# A minibinder against a FecI-like sigma-24 factor

The binder covers a mostly helical surface of the FecI-like sigma-24 factor from Oceanibaculum, where nonpolar side chains lie among charged and polar ones.

Target sequence: MPRPFQDELVDVIPHLQAFARMLCRDEDRAKDLTQDAVLRALKAQDKFQMGTNFKAWMFTILRNIFYDQLRQRRFEMEPIDDRALSQSTPAVQEVKLHVRDFDRAFQTLTPDQREVLILVGASGFSYEDAAEICGCAVGTIKSRVSRARAELAQVMEARERPAARSQAA

Starting design, 85 residues: SDDEENEDDDEETKELRKEYKKLHKEFDDLASKKGDVDALLELIIKRIVAPMQLGVNLKKGEPPTKEVLKYLIEFLKKKIEELKQ

This is the structural model for those sequences.
Amino acid sequence: MPRPFQDELVDVIPHLQAFARMLCRDEDRAKDLTQDAVLRALKAQDKFQMGTNFKAWMFTILRNIFYDQLRQRRFEMEPIDDRALSQSTPAVQEVKLHVRDFDRAFQTLTPDQREVLILVGASGFSYEDAAEICGCAVGTIKSRVSRARAELAQVMEARERPAARSQAA
Amino acid sequence: SDDEENEDDDEETKELRKEYKKLHKEFDDLASKKGDVDALLELIIKRIVAPMQLGVNLKKGEPPTKEVLKYLIEFLKKKIEELKQ
């Protein structure tokens, strides 16, 4: 049975907020991103095709807003800006050893690799839905997930065995 | 996830995939409603670490093996219990 648009929207909001917070390191920015996605969805609700995945549609909207903002920030940061550098500082506090190592490794991935790990790994989307959200082929999602996992595993393993293999010097 | 049943899995693996899917949905709903993003990120960590700890190569695009599923199921049960407190 098709559910009312507003019921679907209310049910998805906590998941949108979680997704935004995993994409952003700024809780206020994540709230704004979620609110913008909800507003855009309300304005475009007649464009939602009933019978398709509502959660994926909303994640696509939020993702598009996020990347639009990233593109604007890169243009604005073409001159080096000390204020922007100071805003990204608090990742070290409250981090347990294991989570700290993951967070640093996670940030070395490309944005598209981080995104697919969130969508498939945390949010539980199928590869097909993740491909639709990201606007790419399913095979691309599979290869990005595989590569991202391998890169993270490699970085996390290297931190567990430091310098044992580099004593040739 | 549900398409994994068509991969010639034995009956135990099919049951583990169903249990994983059910637990993951409950976990995702609870963590998201509580705003516990760290729990969600920790699942990503466990999905990467479990194959390493179990000595299992996770093939590209393939679902978790029986051993990885058991590991993740135990993790999800523990986290769900913690989130309900």
């Amino acid at each position: 049975m098709p559910r009312p648009f507003q019921d679907e929207l209310v049910d998805v909001i906590p998941h949108l907020q979680a997704f935004a917070r995993m994409l952003c390191r700024d809780e206020d920015r994540a709230k704004d991103l979620t609110q913008d996605a909800v507003l855009r969805a309300l304005k475009a609700q007649d464009k939602f095709q009933m019978g398709t995945n509502f959660k994926a549609w909303m994640f696509t909207i939020l993702r598009n807003i996020f990347y639009d903002q990233l593109r604007q920030r890169r243009f604005e940061m073409e001159p080096i800006d000390d204020r922007a550098l100071s805003q990204s500082t608090p990742a070290v506090q409250e981090v347990k050893l294991h989570v700290r190592d993951f967070d640093r490794a996670f940030q070395t991935l490309t944005p598209d690799q981080r995104e697919v790990l969130i969508l498939v790994g945390a949010s539980g989307f199928s590869y097909e839905d993740a491909a639709e959200i990201c606007g790419c082929a399913v095979g691309t999602i599979k290869s990005r997930v595989s590569r991202a996992r391998a890169e993270l595993a490699q970085v996390m393993e290297a931190r567990e065995r430091p310098a044992a293999r580099s004593q040739a010097a | 996830s549900d398409d994994e049943e068509n991969e010639d899995d034995d009956e135990e693996t099919k049951e583990l995939r169903k249990e994983y899917k059910k637990l993951h949905k409950e976990f995702d709903d609870l963590a998201s409603k509580k705003g516990d993003v760290d729990a969600l990120l920790e699942l990503i960590i466990k999905r990467i670490v479990a194959p390493m700890q179990l000595g299992v190569n996770l093939k590209k695009g393939e679902p978790p093996t029986k051993e990885v599923l058991k590991y993740l199921i135990e993790f999800l049960k523990k986290k769900i219990e913690e989130l309900k407190q």

The binder's first helix meets target P14, H15 and K55, while its second runs from target A18 and M22, past F102 and A122, to M156. All structures and outcomes here come from computation, not from experiment.

## The two binder helices

Trial 1 makes S32V and L40R, and the variant is predicted to bind far more weakly than the starting design. No reliable pose emerges. In the original binder, S32 hydrogen-bonds to target H15 and L40 rests on target M22. Valine cannot make that bond, and arginine brings charge to a nonpolar contact, so either could be responsible.

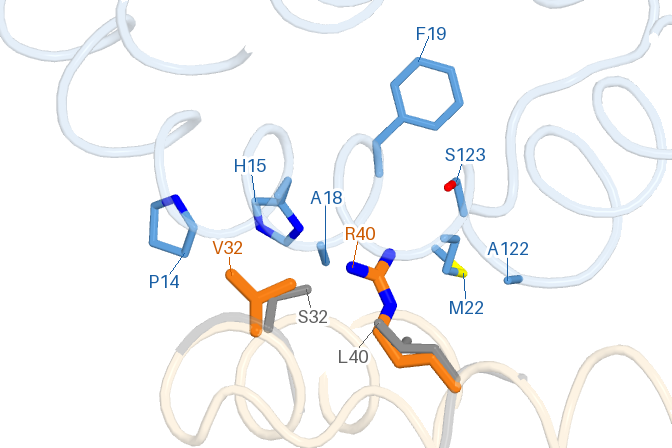
S32V and L40R overlaid on the earlier pose, with old side chains gray, new ones orange and target residues, including P14, H15 and M22, blue. Here and below, any dashes link polar atoms that lie close in one sampled model; the discussion ignores those that don't recur across predictions.

In trial 2, the binder carrying I44M, I48L and K60D is computed to bind less favorably than the starting design. The pose shifts: binder M44 leaves target F102, L117 and I118 for A18 and M22, while binder L48 slides into roughly the vacated site. Binder D60 only grazes the target, and the first helix loses polar contacts, a plausible cost of the shift.

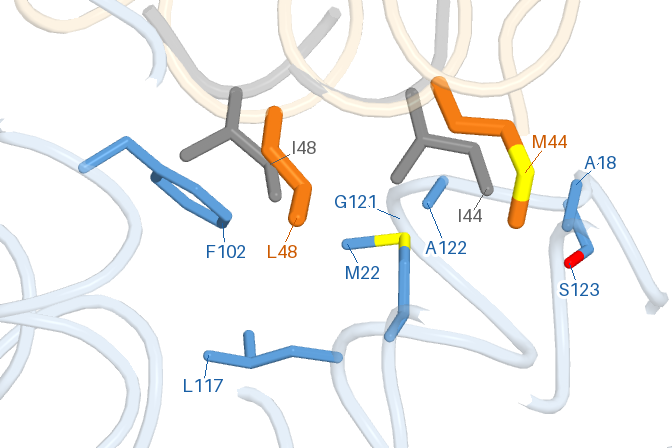
I44M and I48L near target M22, F102, L117 and A122.

The predicted outcome of trial 3, K33F with L43F, is a large loss of binding. Binder K33 originally lies against target P14, and binder L43 skims target G121 and A122. The rings may not fit, but the variant cannot be placed reliably enough to tell.

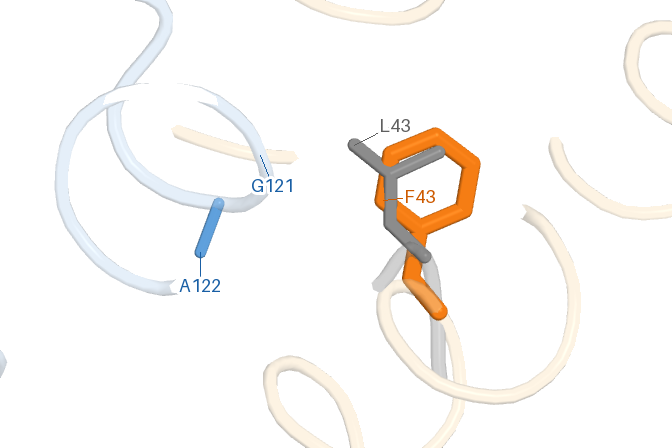
L43F beside target G121 and A122.

## The helices and the loop beyond them

Trial 4 pairs D28N with L58Y, and predicted binding is weaker. Binder N28 keeps the hydrogen bond to target H15 and adds one to the target's A122 backbone, but a neutral amide cannot retain the salt bridge to target K55. Binder Y58 only brushes target R149, so the lost charge is a reasonable suspect.

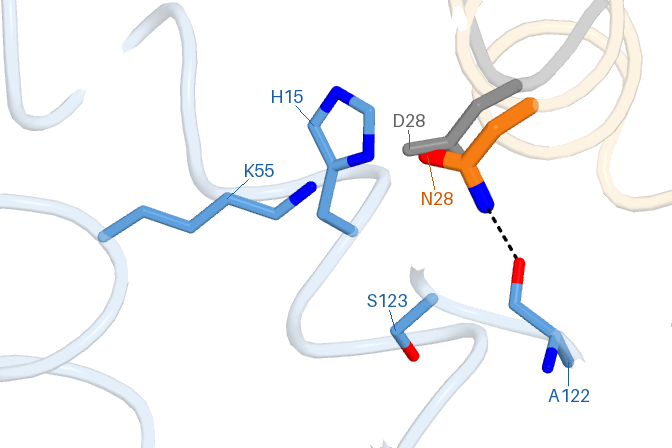
D28N among target H15, K55 and A122.

With H24F, L43E and G61I, the trial 5 binder compares unfavorably with the starting design in modelled binding. Binder I61 gains contact with target Y127, K142, V145 and S146, while binder E43 stays marginal. However, binder F24 cannot keep histidine's hydrogen bond to the target's A122 backbone, and in the shifted pose binder D29 and S32 lose theirs to target H15. The new packing apparently fails to compensate.

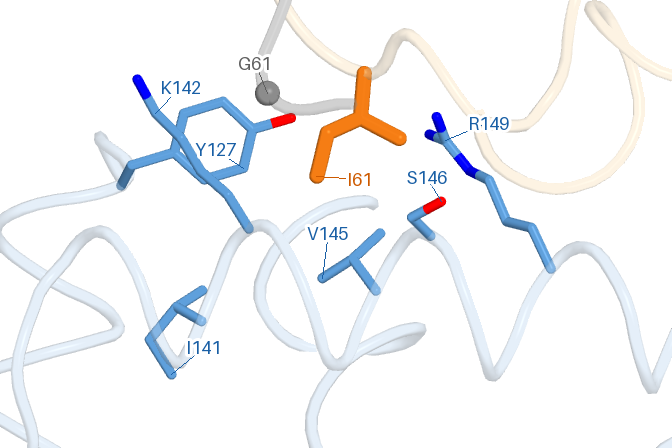
G61I with target Y127, K142, V145 and S146.

Trial 6 combines I45P, I48W and L58F, for a large predicted loss of binding. There is no dependable pose. Binder I45 originally touches target F102, binder I48 meets target R149, L152 and A153, and binder L58 has no steady partner. Proline may break the second helix, and tryptophan may crowd its interface.

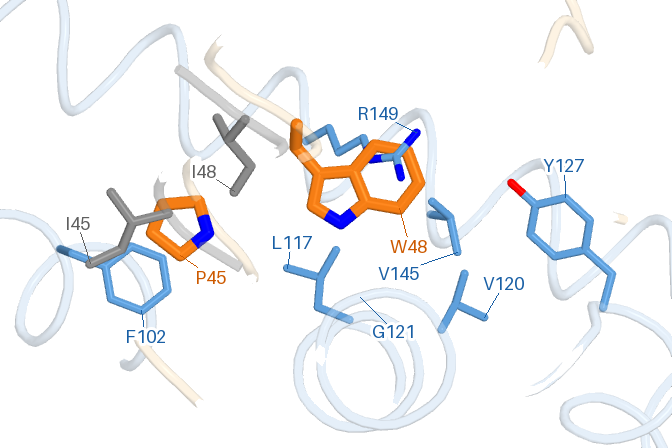
I45P and I48W overlaid on the earlier pose, near target F102, L117 and R149.

## The binder's N-terminus and the nonpolar center

Trial 7 makes D2E, S32A and I45M, and the variant is predicted to bind more tightly than the starting design. Binder D2 has no steady contact, whereas E2, one methylene longer, hydrogen-bonds to target Y127 and forms a salt bridge with target R149. Flexible binder M45 reaches target H98 as well as F102. Binder A32 stays against target P14 and H15 without serine's hydrogen bond. Extra reach may explain the gain, though no mutation is tested alone. All three carry forward in the best design so far.

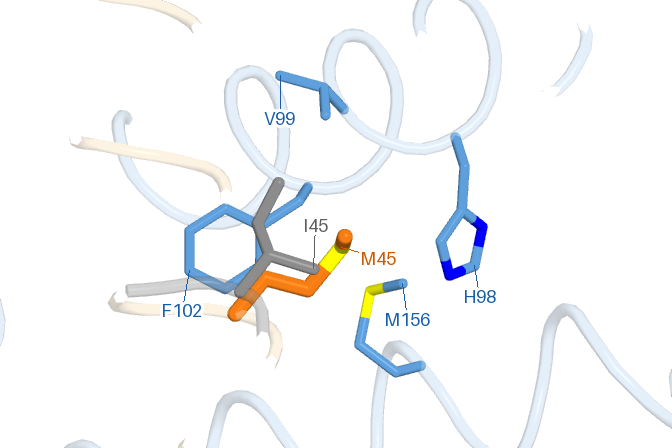
I45M among target H98, V99, F102 and M156.

In trial 8, the binder carrying E2F and K33E is computed to bind far less favorably than the best design so far. Binder F2 loses glutamate's hold on target Y127 and R149, while binder position 33 merely grazes target P14 with either charge. Losing the N-terminal attachment seems the likelier cause.

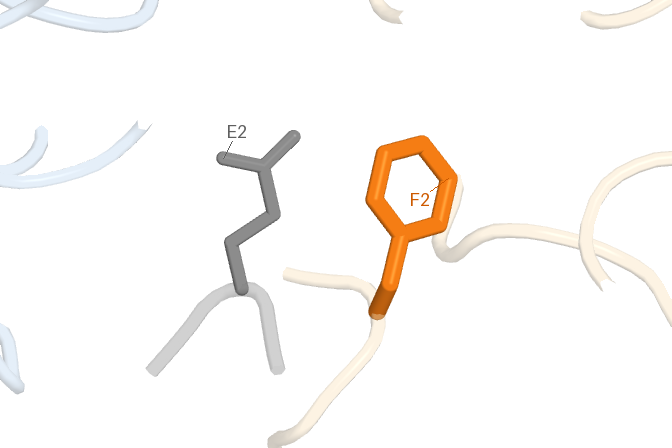
E2F, with no target residue close enough to be drawn.

The expected outcome of trial 9, L40V with L41Y and I48M, is a large loss of binding. The binder docks differently. Its residue 40 moves from target M22 to H15 and A18, its residue 41 trades target D103 and F106 for R21 and R25, and its residue 48 leaves target R149, L152 and A153. The reshaped helix face probably no longer suits the original site.

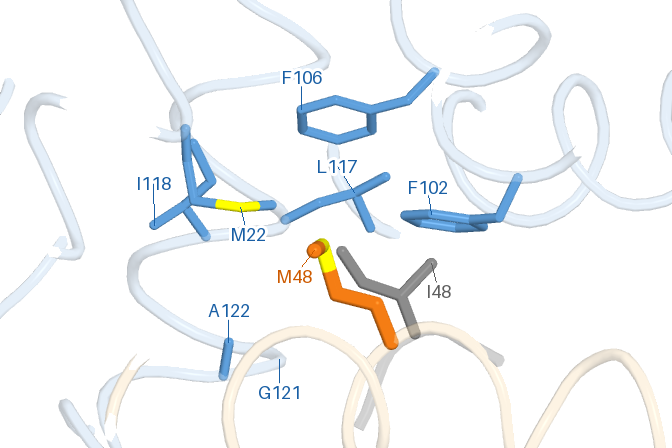
I48M near target M22, F102, F106 and L117.

Trial 10 pairs S1D with L41N, and predicted binding is much weaker. Binder D1 gains a hydrogen bond to target Y127, but binder N41 hardly reaches the target, where leucine sits against target M22, D103 and F106. A small polar amide is presumably a poor filler for this largely nonpolar space.

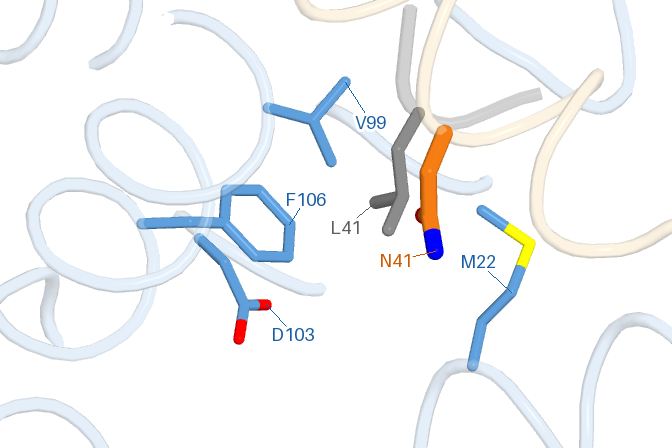
L41N with target M22, V99, D103 and F106.

## The turn between the helices and the surfaces on either side

With G35Y and M52H, the trial 11 binder is modelled to bind comparably to the best design so far. Binder G35 hydrogen-bonds through its backbone to target R21, whereas tyrosine lies along target Q17, R21 and E27 and hydrogen-bonds to the last. Binder H52 loses methionine's contact with target A153 and E157. Gain and loss may cancel, and neither mutation is kept.

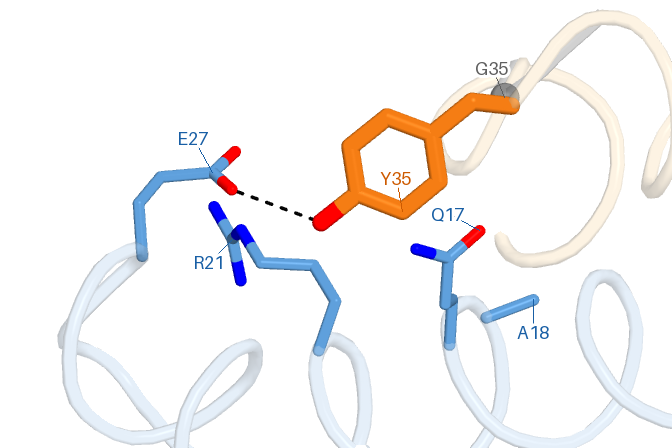
G35Y beside target Q17, R21 and E27.

Trial 12 combines E2K and I44Q, for a large predicted loss of binding. No trustworthy pose results, but the old contacts suggest two problems. Lysine puts a positive charge where glutamate pairs with target R149, and glutamine puts a polar group where isoleucine nestles among target F102, F106, L117 and I118.

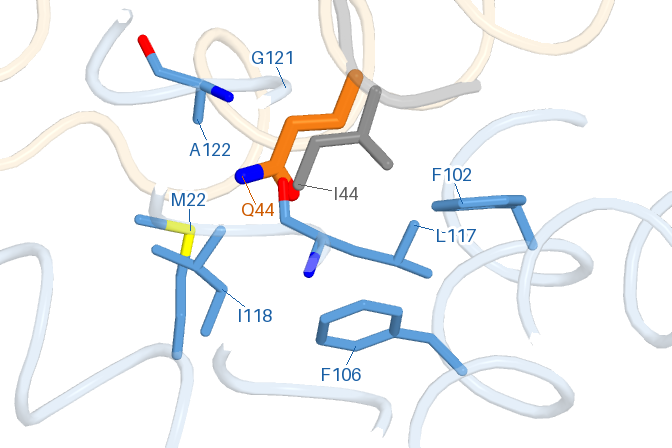
I44Q overlaid on the earlier pose, among target F102, F106, L117 and I118.

Trial 13 makes S1W and V37D, and the variant is expected to bind far more weakly. Binder W1 loses serine's contact with target Y127. Binder D37 forms a salt bridge with target R21 but gives up valine's contact with target M22. The pose shifts, parting binder D28 from target H15 and K55, so the new charge pair seems to come at the expense of established contacts.

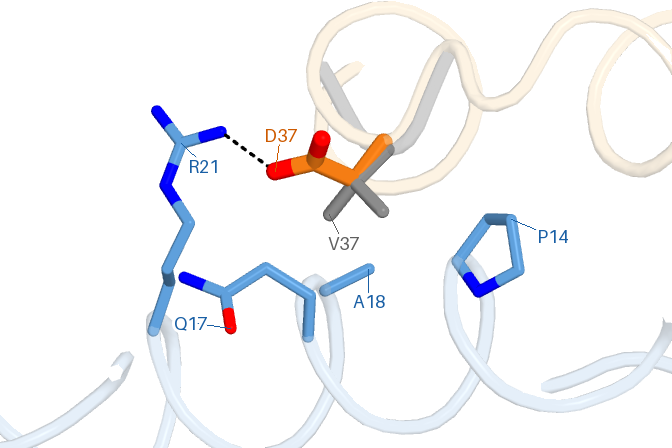
D37 of the V37D mutation near target P14, Q17 and R21.

In trial 14, the binder carrying D29I and L41F is computed to bind much less favorably. Binder I29 loses aspartate's hydrogen bond to target H15. In a shifted pose, binder F41 leaves target D103 and F106 for R21, much as tyrosine does in trial 9, suggesting that a ring fits leucine's site poorly.

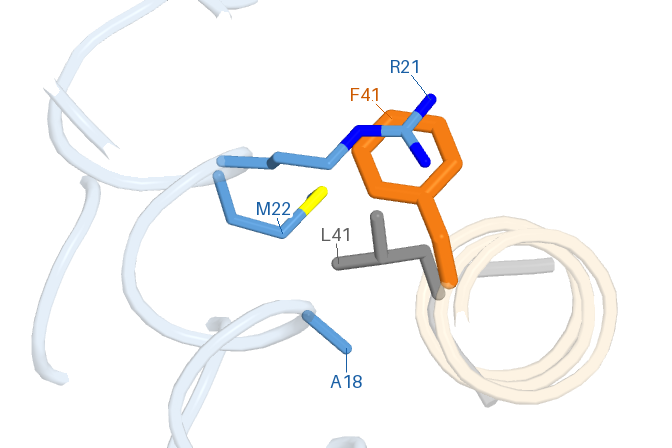
L41F beside target A18, R21 and M22.

The predicted outcome of trial 15, G35H with E42S, is a large loss of binding. In a different pose, binder residue 35 moves from target R21 to the vicinity of A153 and E157, and binder S42 lacks glutamate's contact with target V99. The contacts do not explain the rearrangement, and the tolerance of tyrosine in trial 11 argues against a strict need for glycine.

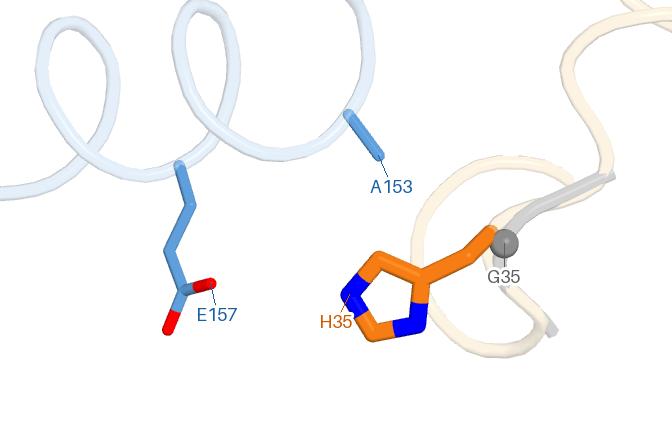
G35H near target A153 and E157.

## Along the second helix

Trial 16 pairs I44Y with K60R, and predicted binding is far weaker. The binder settles differently, with its Y44 retaining only target F102 from isoleucine's pocket. Binder R60 leaves lysine's partners, target K142 and S146. Tyrosine may be too bulky for the pocket.

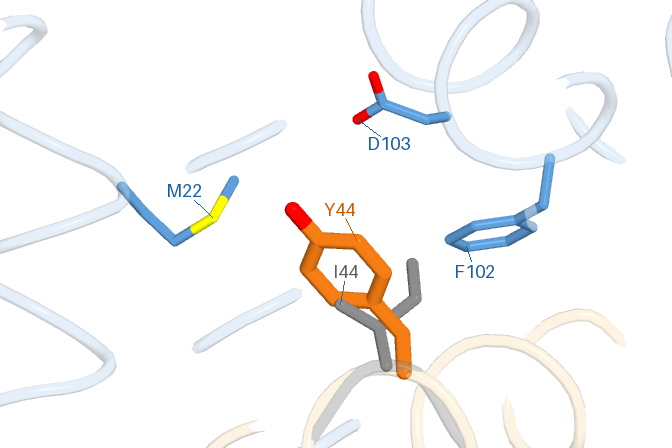
I44Y with target M22, F102 and D103.

With H24Q and L41V, the trial 17 binder compares very unfavorably with the best design so far in modelled binding. It cannot be placed with confidence. Valine may be too short to span target M22 and F106 as leucine does, and glutamine may not reproduce histidine's hydrogen bond to the target's A122 backbone.

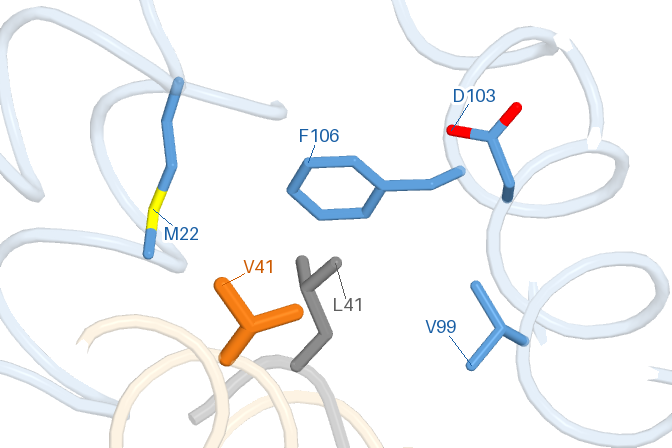
L41V with target M22, V99, D103 and F106.

Trial 18 combines D38E and K46Q, for a predicted gain in binding. Binder residue 38 touches target V99 before and after, and binder residue 46 has no steady contact in either form. Elsewhere, binder E2 gains target V120 while binder S1 loses target Y127. These small changes do not clearly explain the gain. Both mutations are kept.

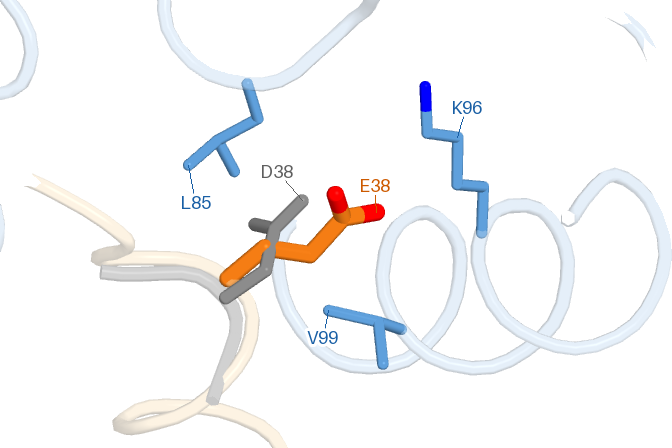
D38E near target L85, K96 and V99.

## The whole interface

The best design overall carries D2E, S32A, D38E, I45M and K46Q, and is predicted to bind far better than the starting design.

Final sequence: SEDEENEDDDEETKELRKEYKKLHKEFDDLAAKKGDVEALLELIMQRIVAPMQLGVNLKKGEPPTKEVLKYLIEFLKKKIEELKQ

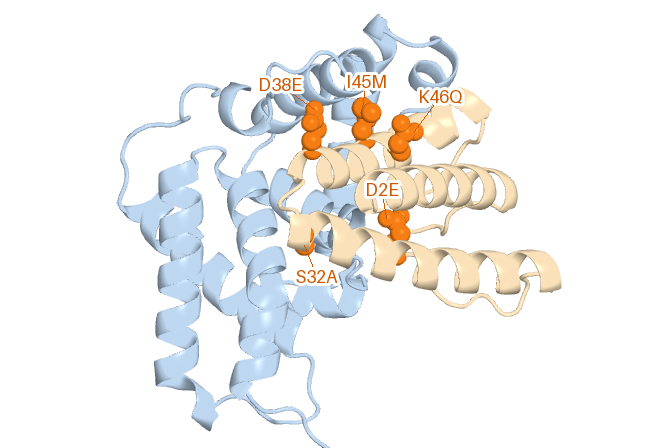
The whole final complex, with the target pale blue, the binder pale orange and side chains that differ from the start as orange spheres.

The predictions favor an aliphatic face on the binder's second helix. Its V37, L40 and L41 cover target M22, its I44 fills the pocket lined by target F102, F106, L117 and I118, and its M45, I48 and M52 extend the contact toward target A153 and M156. Shape appears to matter along with hydrophobicity: every variant replacing binder L41, I44 or I48 fares worse, although each carries other mutations too.

Around that center, the predictions favor acidic binder residues facing target cations, with E2 at target R149 and D28 at target K55. They also favor keeping the hydrogen bonds from binder H24 to the target's A122 backbone and from binder D28 and D29 to target H15. A small residue at binder position 32 and glutamates at 38 and 42 fit the preferred pose. The changes to avoid, on these predictions, are rings, polar groups or proline in the aliphatic face, removal of those salt bridges, and new peripheral contacts that come with displaced helices.